A glutamate sits on a strand amid leucine, methionine and aromatic side chains, with a lysine close by. It marks the site on our target, a lipocalin-like domain-containing protein from Gammaproteobacteria.

Target: MRHQLIGLWQLTGMIYPETGQRVPFQEAIAPTIELIVYQDEGTFQFVKHFDGIDTVFDIATQQFSGSNKHAVIEHRQGRWTLEKDRLTEHSESDGKPKRVRILSVNETELIIEEPPKKGIALQMIYTRRSNLMK

Starting design, a 69-residue minibinder: QPPKYFDYREFFIYIILLKYRPDVDDDDIKDFVKFLKANGFKKYYDLVKNQFKDHPHVLEKIEKFLKEQ

Here is the predicted structure of the unmutated complex.
């Protein structure tokens, strides 16, 4: 499991928990892109930005580049640990870790159950991407 | 201040809440309507109708509260 988490992931959909039905976000009219990078040395980066001008993530520098600086909505970075199916993210800027449950992971897809909000734990689908995003 | 954007996590939390939680009341529906008004209801109306097609009583209340100010 751990080695399968390594890479660049883009949020592409969710699962309805009541039916197991997959919902691709292309139909959801989401003007934002969310990316997660998990690295073997135990570091992570999360970025959310507006969809628009091409944004490139360079894994060697761990930085996003391009003309989209004002498009960034959220950026978090820090360290991650894995115990069984429980993934913990420790952001550099925070006090409280984010704990998620990995429901499945393979070479193309990562499904994460997020902490509950209003009593609902969303199940999010991520698709593995190359270092160059459009 | 950065521009507001549509939070699809929050949108789908409302969808799941209103479709599947047994303790949903009119205040929960009004909260969803407030979210829709703040985020441009017309842009998402077809999606809302599709998500609630099997829950017509919830959709009727959504539409009722959208007409109210």

The binder lays its first helix across the site, with its Arg9 reaching that glutamate, Glu34. None of these binders has been made or tested, and all structures and binding effects are computed. Each trial modifies the template, meaning the best design so far.

## Trial 1: Y20H+Q51V

The binder's Tyr20, in the first helix, touches target Glu18, and its Gln51, in the third, hydrogen-bonds to target Tyr16. Carrying Y20H+Q51V, the binder is predicted to bind about as well as the template, which stays. His20 keeps the glutamate contact, while Val51 has no steady partner, so that hydrogen bond seems dispensable here.

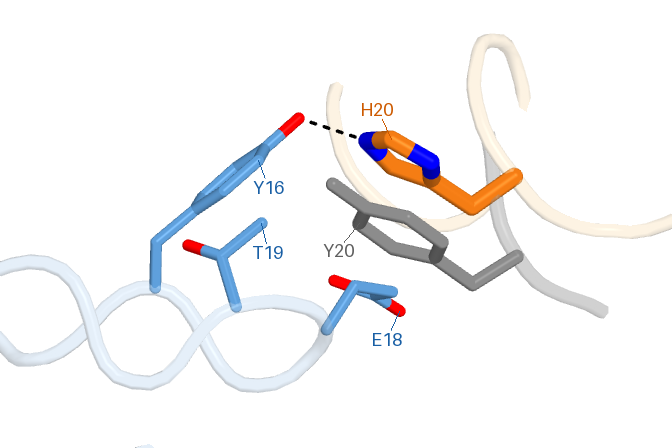
Y20H near target Tyr16, Glu18 and Thr19, with the old side chain gray, the new one orange and target residues blue. Only one of the repeated predictions is pictured each time, with dashes for its possible hydrogen bonds; the discussion ignores those that don't recur across predictions.

## Trial 2: Y44R

Tyr44, in the binder's third helix, grazes target Ile29. Modeling suggests that with Y44R the binder retains its affinity, and the template stays. Arg44 rests against Ile29 and the pose shifts. Binder Asp7 gains a salt bridge to target Lys48 while binder Arg9 loses some packing, changes that may cancel.

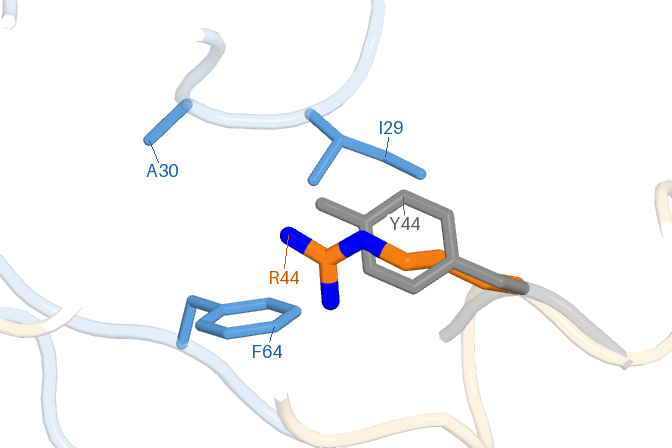
Y44R near target Ile29, Ala30 and Phe64, with the old binder laid onto the new pose.

## Trial 3: I13T+I15V

In the binder's first helix, Ile13 touches target Lys117, Lys118 and Leu122, and Ile15 brushes target Tyr16. The I13T+I15V variant is predicted to bind better and becomes the template. Thr13 keeps only Leu122, and Val15 settles against Tyr16. The pose shifts, and binder Phe6 forms backbone-to-backbone hydrogen bonds with target Ala30 and Thr32. Smaller side chains may permit this seating, though neither replacement can be credited alone.

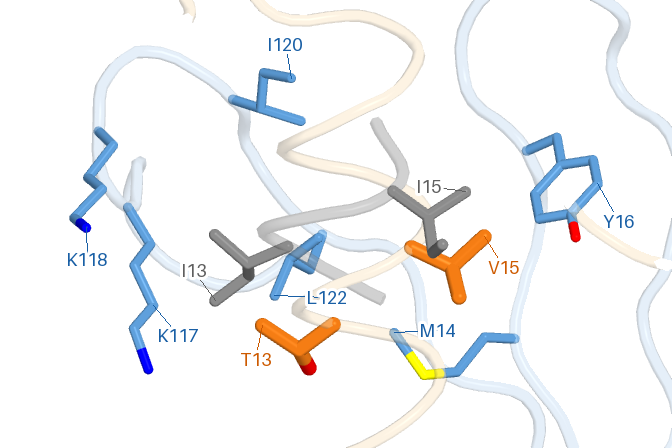
I13T+I15V among target Tyr16, Lys117, Lys118 and Leu122.

## Trial 4: Y5V

Tyr5, in the binder's opening loop, lies against target Thr32, Phe50 and Ile73. With Y5V, predicted binding is impaired. Val5 keeps Thr32 and Phe50 but loses Ile73, and several contacts along the first helix disappear. Valine is probably too short to cover this largely hydrophobic patch.

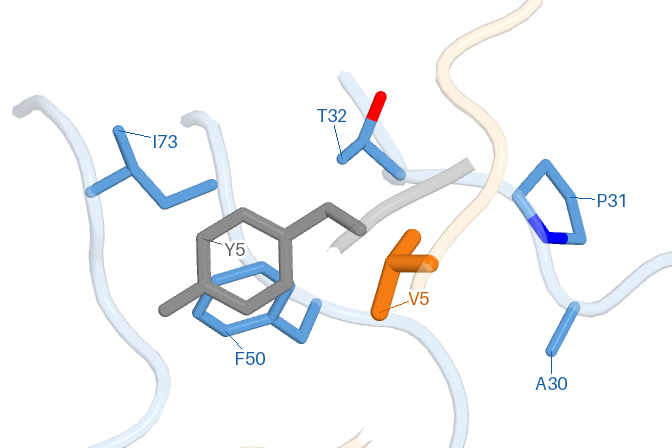
Y5V beside target Thr32, Phe50 and Ile73.

## Trial 5: D7N

The binder's Asp7, in the same loop, touches target Thr32 and forms a salt bridge with Lys48, despite lying near the like-charged Glu34. Modeling suggests that D7N costs affinity. Asn7 hardly reaches Thr32 or Lys48. Since asparagine is similar in size but neutral, attraction to the lysine appears to outweigh repulsion from the glutamate.

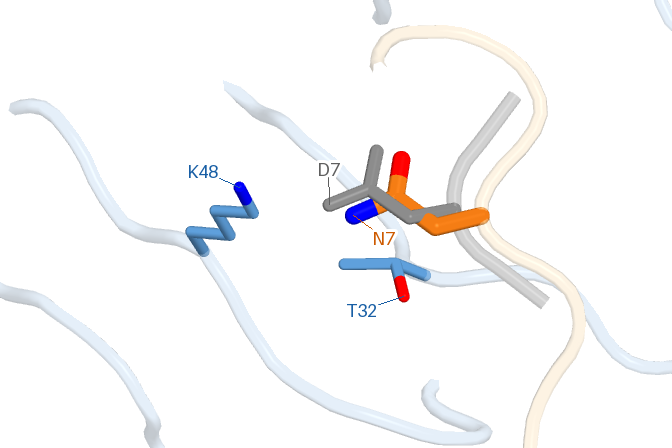
D7N beside target Thr32 and Lys48.

## Trial 6: Y8A

Tyr8, early in the binder's first helix, contacts target Phe25, Gln26 and Pro31 and hydrogen-bonds to the Gln26 backbone. Computed binding of the Y8A variant is about equivalent, so the template stays. Ala8 keeps Phe25, and its backbone hydrogen-bonds to target Thr32. In a shifted pose, binder Arg9 and Thr13 reach target Met14, perhaps compensating for the missing ring.

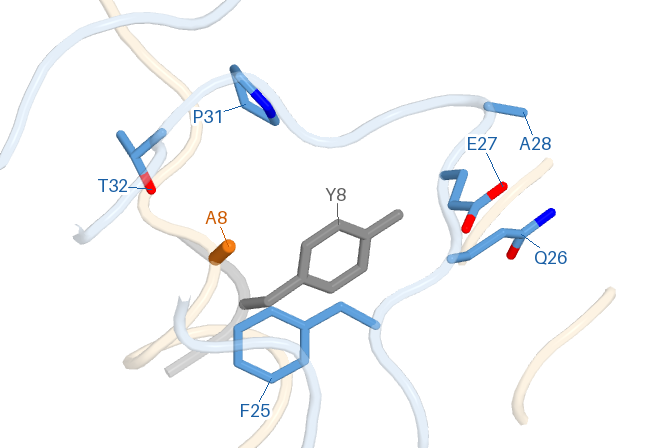
Y8A near target Phe25, Gln26, Pro31 and Thr32.

## Trial 7: Y20A

The binder's Tyr20 now lies against target Tyr16, Pro17 and Glu18. Carrying Y20A, the binder shows improved predicted binding and becomes the template. Ala20 touches target Glu18 and Ile120. A methyl group may fit between these loop residues more easily than a ring, and alanine also favors helical structure.

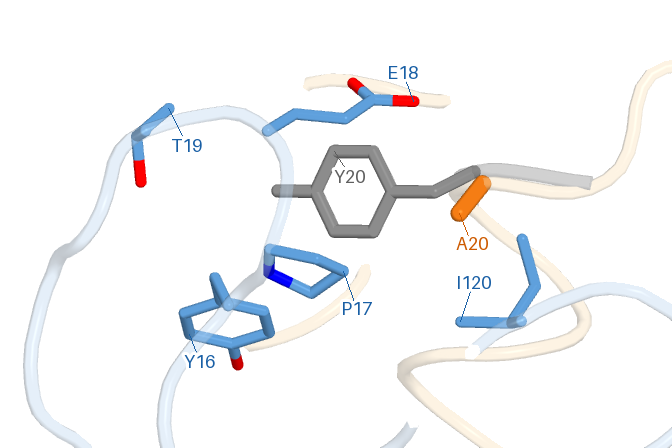
Y20A near target Tyr16, Pro17, Glu18 and Ile120.

## Trial 8: R9S

The binder's Arg9 forms salt bridges with target Glu34 and Glu114, hydrogen-bonds to Tyr126, and runs alongside Leu11 and Met124. In the model, R9S lowers affinity. Ser9 keeps only a hydrogen bond to Glu34. This pocket likely suits arginine because its long stem meets the nonpolar residues while its charged tip serves both acids.

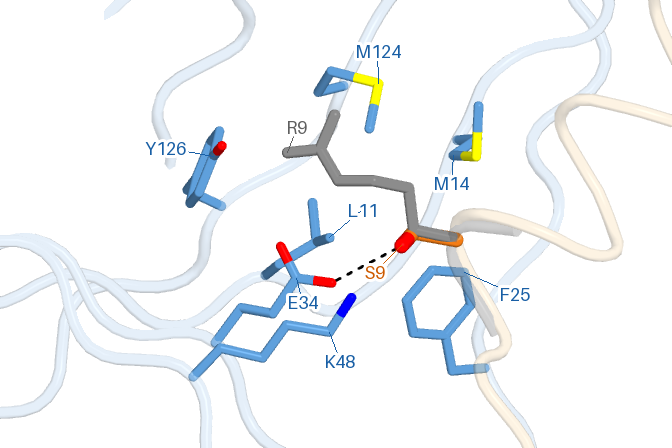
R9S among target Leu11, Glu34, Met124 and Tyr126.

## Trial 9: D7T+D28E

The binder's Asp7 pairs with target Lys48, and its Asp28, in the second helix, with target Lys118. The D7T+D28E variant is predicted to bind far worse. Glu28 preserves its salt bridge, but Thr7 touches only target Thr32, and binder Phe6 loses both backbone-to-backbone bonds. Given the D7N result, position 7 is the likelier cause, though it is not isolated here.

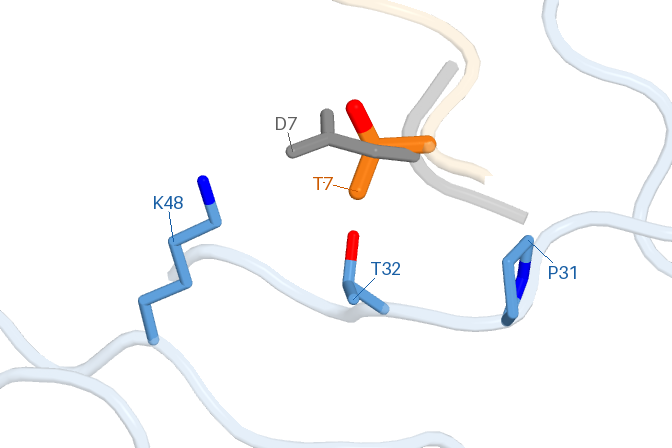
D7T beside target Pro31, Thr32 and Lys48.

## Trial 10: R9S+I16V

The binder's Arg9 bridges the two target glutamates, while its Ile16, two helical turns along, touches target Met14, Tyr16, Pro17 and Leu122. With R9S+I16V, expected binding is greatly impaired. Ser9 again holds only Glu34, and Val16 loses Met14. The drop exceeds that of R9S alone, suggesting that valine adds a cost in this setting.

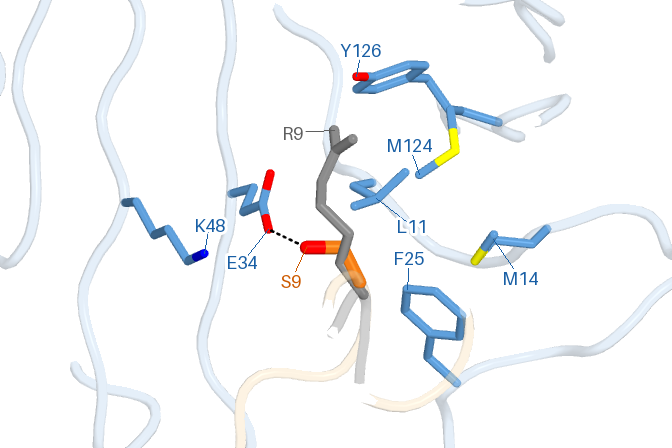
R9S among target Leu11, Met14, Glu34 and Tyr126.

## Trial 11: F12P+R21Q

The binder's Phe12, in the first helix, rests on target Val23 and Phe25. Its Arg21, just beyond the helix, touches target Ile120 and the like-charged Lys118. Modeling suggests a large loss of affinity upon F12P+R21Q. No reliable bound arrangement emerges, so new contacts cannot be described. Proline lacks a backbone amide hydrogen and may disrupt the helix, but the glutamine's share is unknown.

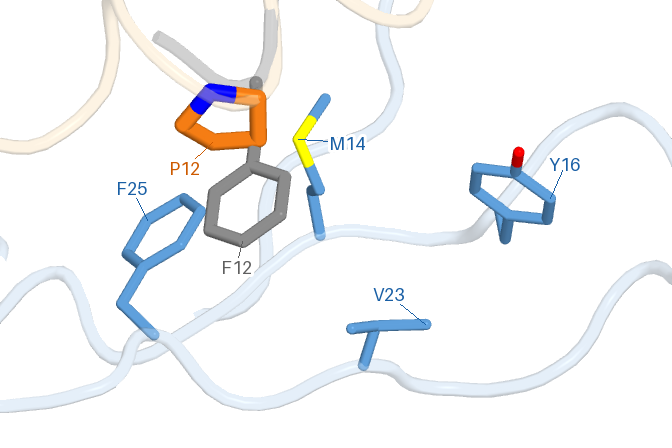
F12P with target Met14, Tyr16, Val23 and Phe25.

## Trial 12: Y5T+F12A

The binder's Tyr5 touches target Thr32 and Phe50, and its Phe12 covers target Val23 and Phe25. Computed binding of the Y5T+F12A variant is much worse. Thr5 meets target Ala30 and Phe50, Ala12 reaches only Met14, and binder Arg9 loses its bond to target Tyr126. Removing both rings probably leaves too much hydrophobic surface uncovered.

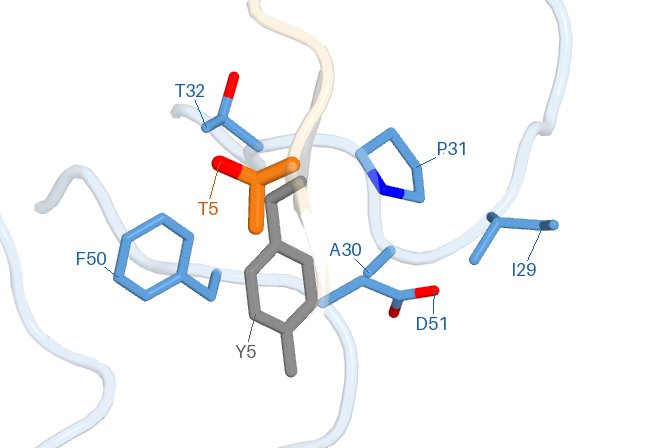
Y5T near target Ala30, Thr32 and Phe50.

## Trial 13: A20I

The binder's Ala20 sits against target Glu18 and Ile120. Carrying A20I, the binder is predicted to bind less well. Ile20 keeps Glu18 but trades Ile120 for Pro17. As with tyrosine, bulk seems unhelpful here, and a beta-branched side chain is also less suited to a helix.

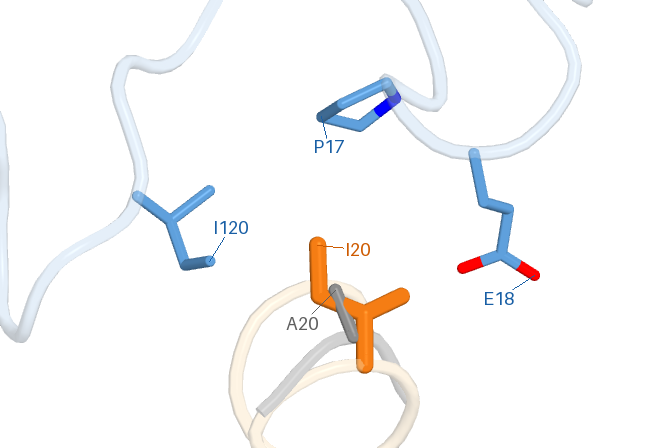
A20I beside target Pro17, Glu18 and Ile120.

## Trial 14: F12Y+I16A

The binder's Phe12 contacts target Val23 and Phe25, and its Ile16, one turn away, contacts target Met14, Tyr16, Pro17 and Leu122. Modeling suggests that F12Y+I16A gains affinity, and it becomes the template. Tyr12 keeps both contacts, adds Met14 and Tyr16, and hydrogen-bonds to the backbone of target Gln26. Ala16 touches only Tyr16, and binder His55 gains a hydrogen bond to target Glu18. Alanine may make room for the ring, so the pair is best read as a unit.

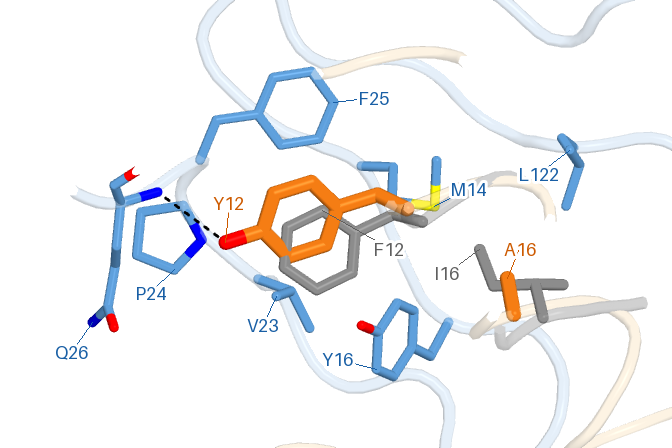
F12Y+I16A among target Met14, Tyr16, Val23, Phe25 and Gln26.

## Trial 15: Y12S

The binder's Tyr12 spans target Met14, Tyr16, Val23 and Phe25 and bonds to the Gln26 backbone. The Y12S variant is predicted to bind far worse. Ser12 touches only Met14, and binder residues 7 to 9 also lose contacts. A hydroxyl alone seems insufficient without the ring that fills the patch and carries it to Gln26.

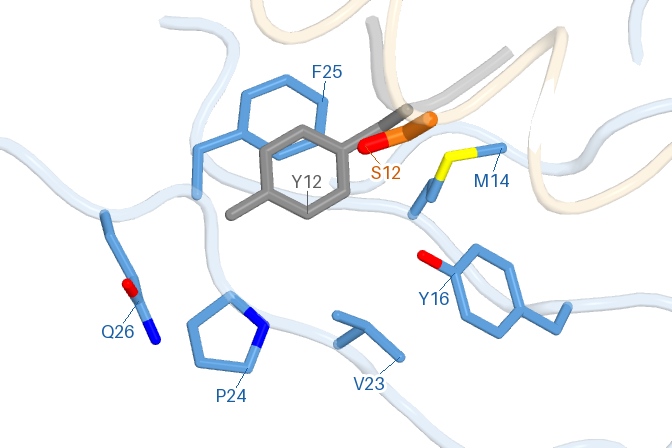
Y12S among target Met14, Tyr16, Val23, Phe25 and Gln26.

## Trial 16: D7S

The binder's Asp7 still touches target Thr32 and pairs with Lys48. With D7S, modeled binding is impaired. Ser7 makes scant contact with either, and binder Tyr8 and Tyr12 lose hydrogen bonds to target Thr32 and Gln26, respectively. This second neutral replacement supports the inference that charge matters here.

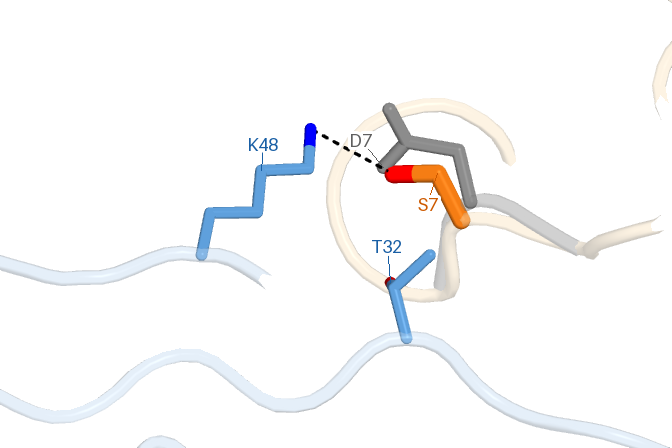
D7S beside target Thr32 and Lys48.

## Trial 17: Y12R+A20L

The binder's Tyr12 fills the patch around target Phe25, and its Ala20 meets target Pro17 and Glu18. In the model, affinity falls sharply upon Y12R+A20L. Arg12 keeps target Met14, Val23 and Phe25 but loses Tyr16 and the Gln26 bond, while Leu20 contacts target Tyr16 instead of its former partners. Charge on a nonpolar patch and bulk at position 20 could both contribute.

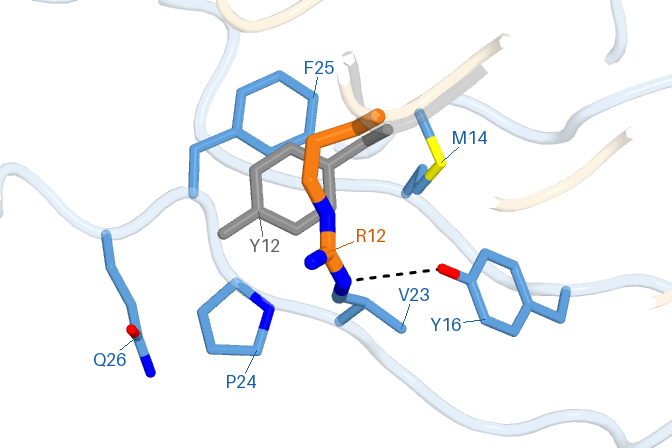
Y12R among target Met14, Tyr16, Val23, Phe25 and Gln26.

## Trial 18: Y8R+R9L

The binder's Tyr8 lines the target loop from Phe25 to Pro31, and its Arg9 engages target Glu34, Glu114 and Tyr126. Predicted binding of the Y8R+R9L variant is far worse. Arg8 touches target Phe25 and Ala30 and bonds to the Thr32 backbone, Leu9 keeps only Met124, and binder Phe6 loses its backbone bonds. An arginine one position earlier does not restore the salt bridges, whose loss likely explains part of the drop.

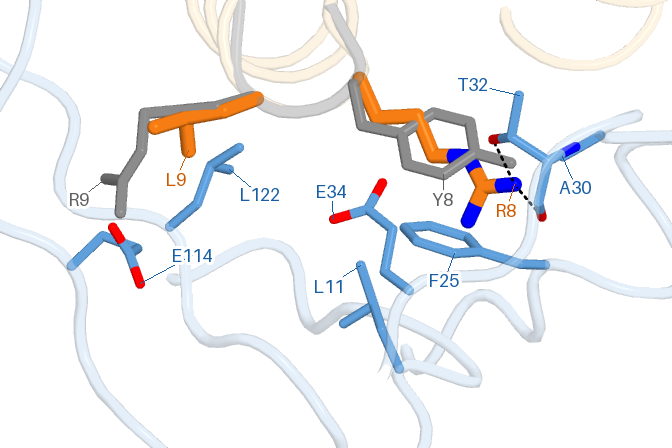
Y8R+R9L near target Phe25, Thr32, Glu34 and Glu114, with the old binder laid onto the new pose.

## Trial 19: F6Y+D7I

The binder's Phe6 touches target Ala28 and bonds through its backbone to Ala30 and Thr32, while its Asp7 pairs with target Lys48. Carrying F6Y+D7I, the binder is expected to bind less well. Tyr6 only skims Ala30, and Ile7 hardly meets Thr32 or Lys48. The lost salt bridge fits the other results at position 7, though the tyrosine may also contribute.

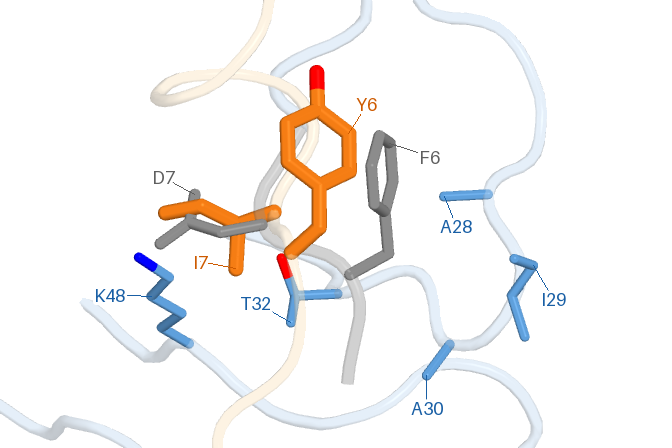
F6Y+D7I near target Ala28, Ala30, Thr32 and Lys48.

## What the target wants

The best design is the template from trial 14, carrying F12Y+I13T+I15V+I16A+Y20A. It is predicted to bind far better than the starting design, with a confidently modeled interface.

Final design: QPPKYFDYREFYTYVALLKARPDVDDDDIKDFVKFLKANGFKKYYDLVKNQFKDHPHVLEKIEKFLKEQ

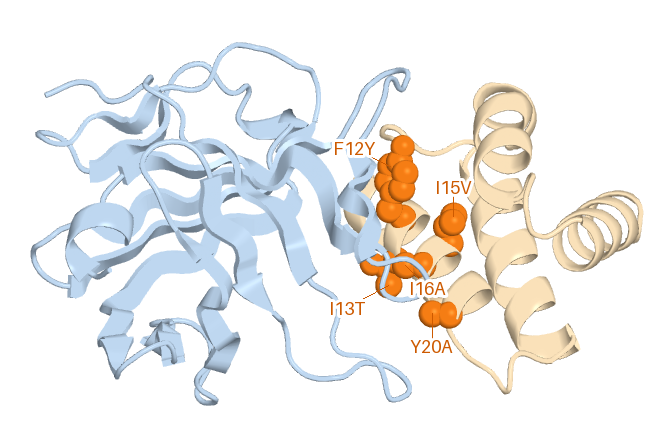
The final complex, with the target pale blue, the binder pale orange and side chains that differ from the start as orange spheres.

The predictions favor an interface carried by the binder's opening loop and first helix. Position 9 wants arginine to reach target Glu34, Glu114 and Tyr126, and position 7 wants aspartate facing target Lys48. Position 12 wants an aromatic ring over target Val23 and Phe25, with tyrosine doing best when accompanied by Ala16. Position 5 prefers tyrosine to valine against target Phe50 and Ile73, and the backbone of residue 6 pairs with target Ala30 and Thr32.

Farther along the helix, the models favor smaller side chains: alanine at 20, and threonine at 13 together with valine at 15. Binder positions 8, 44 and 51 tolerate the replacements Y8A, Y44R and Y20H+Q51V in the templates where they are tried. The predictions argue against neutralizing position 7 or 9, removing the ring at 5 or 12, and restoring bulk at 20.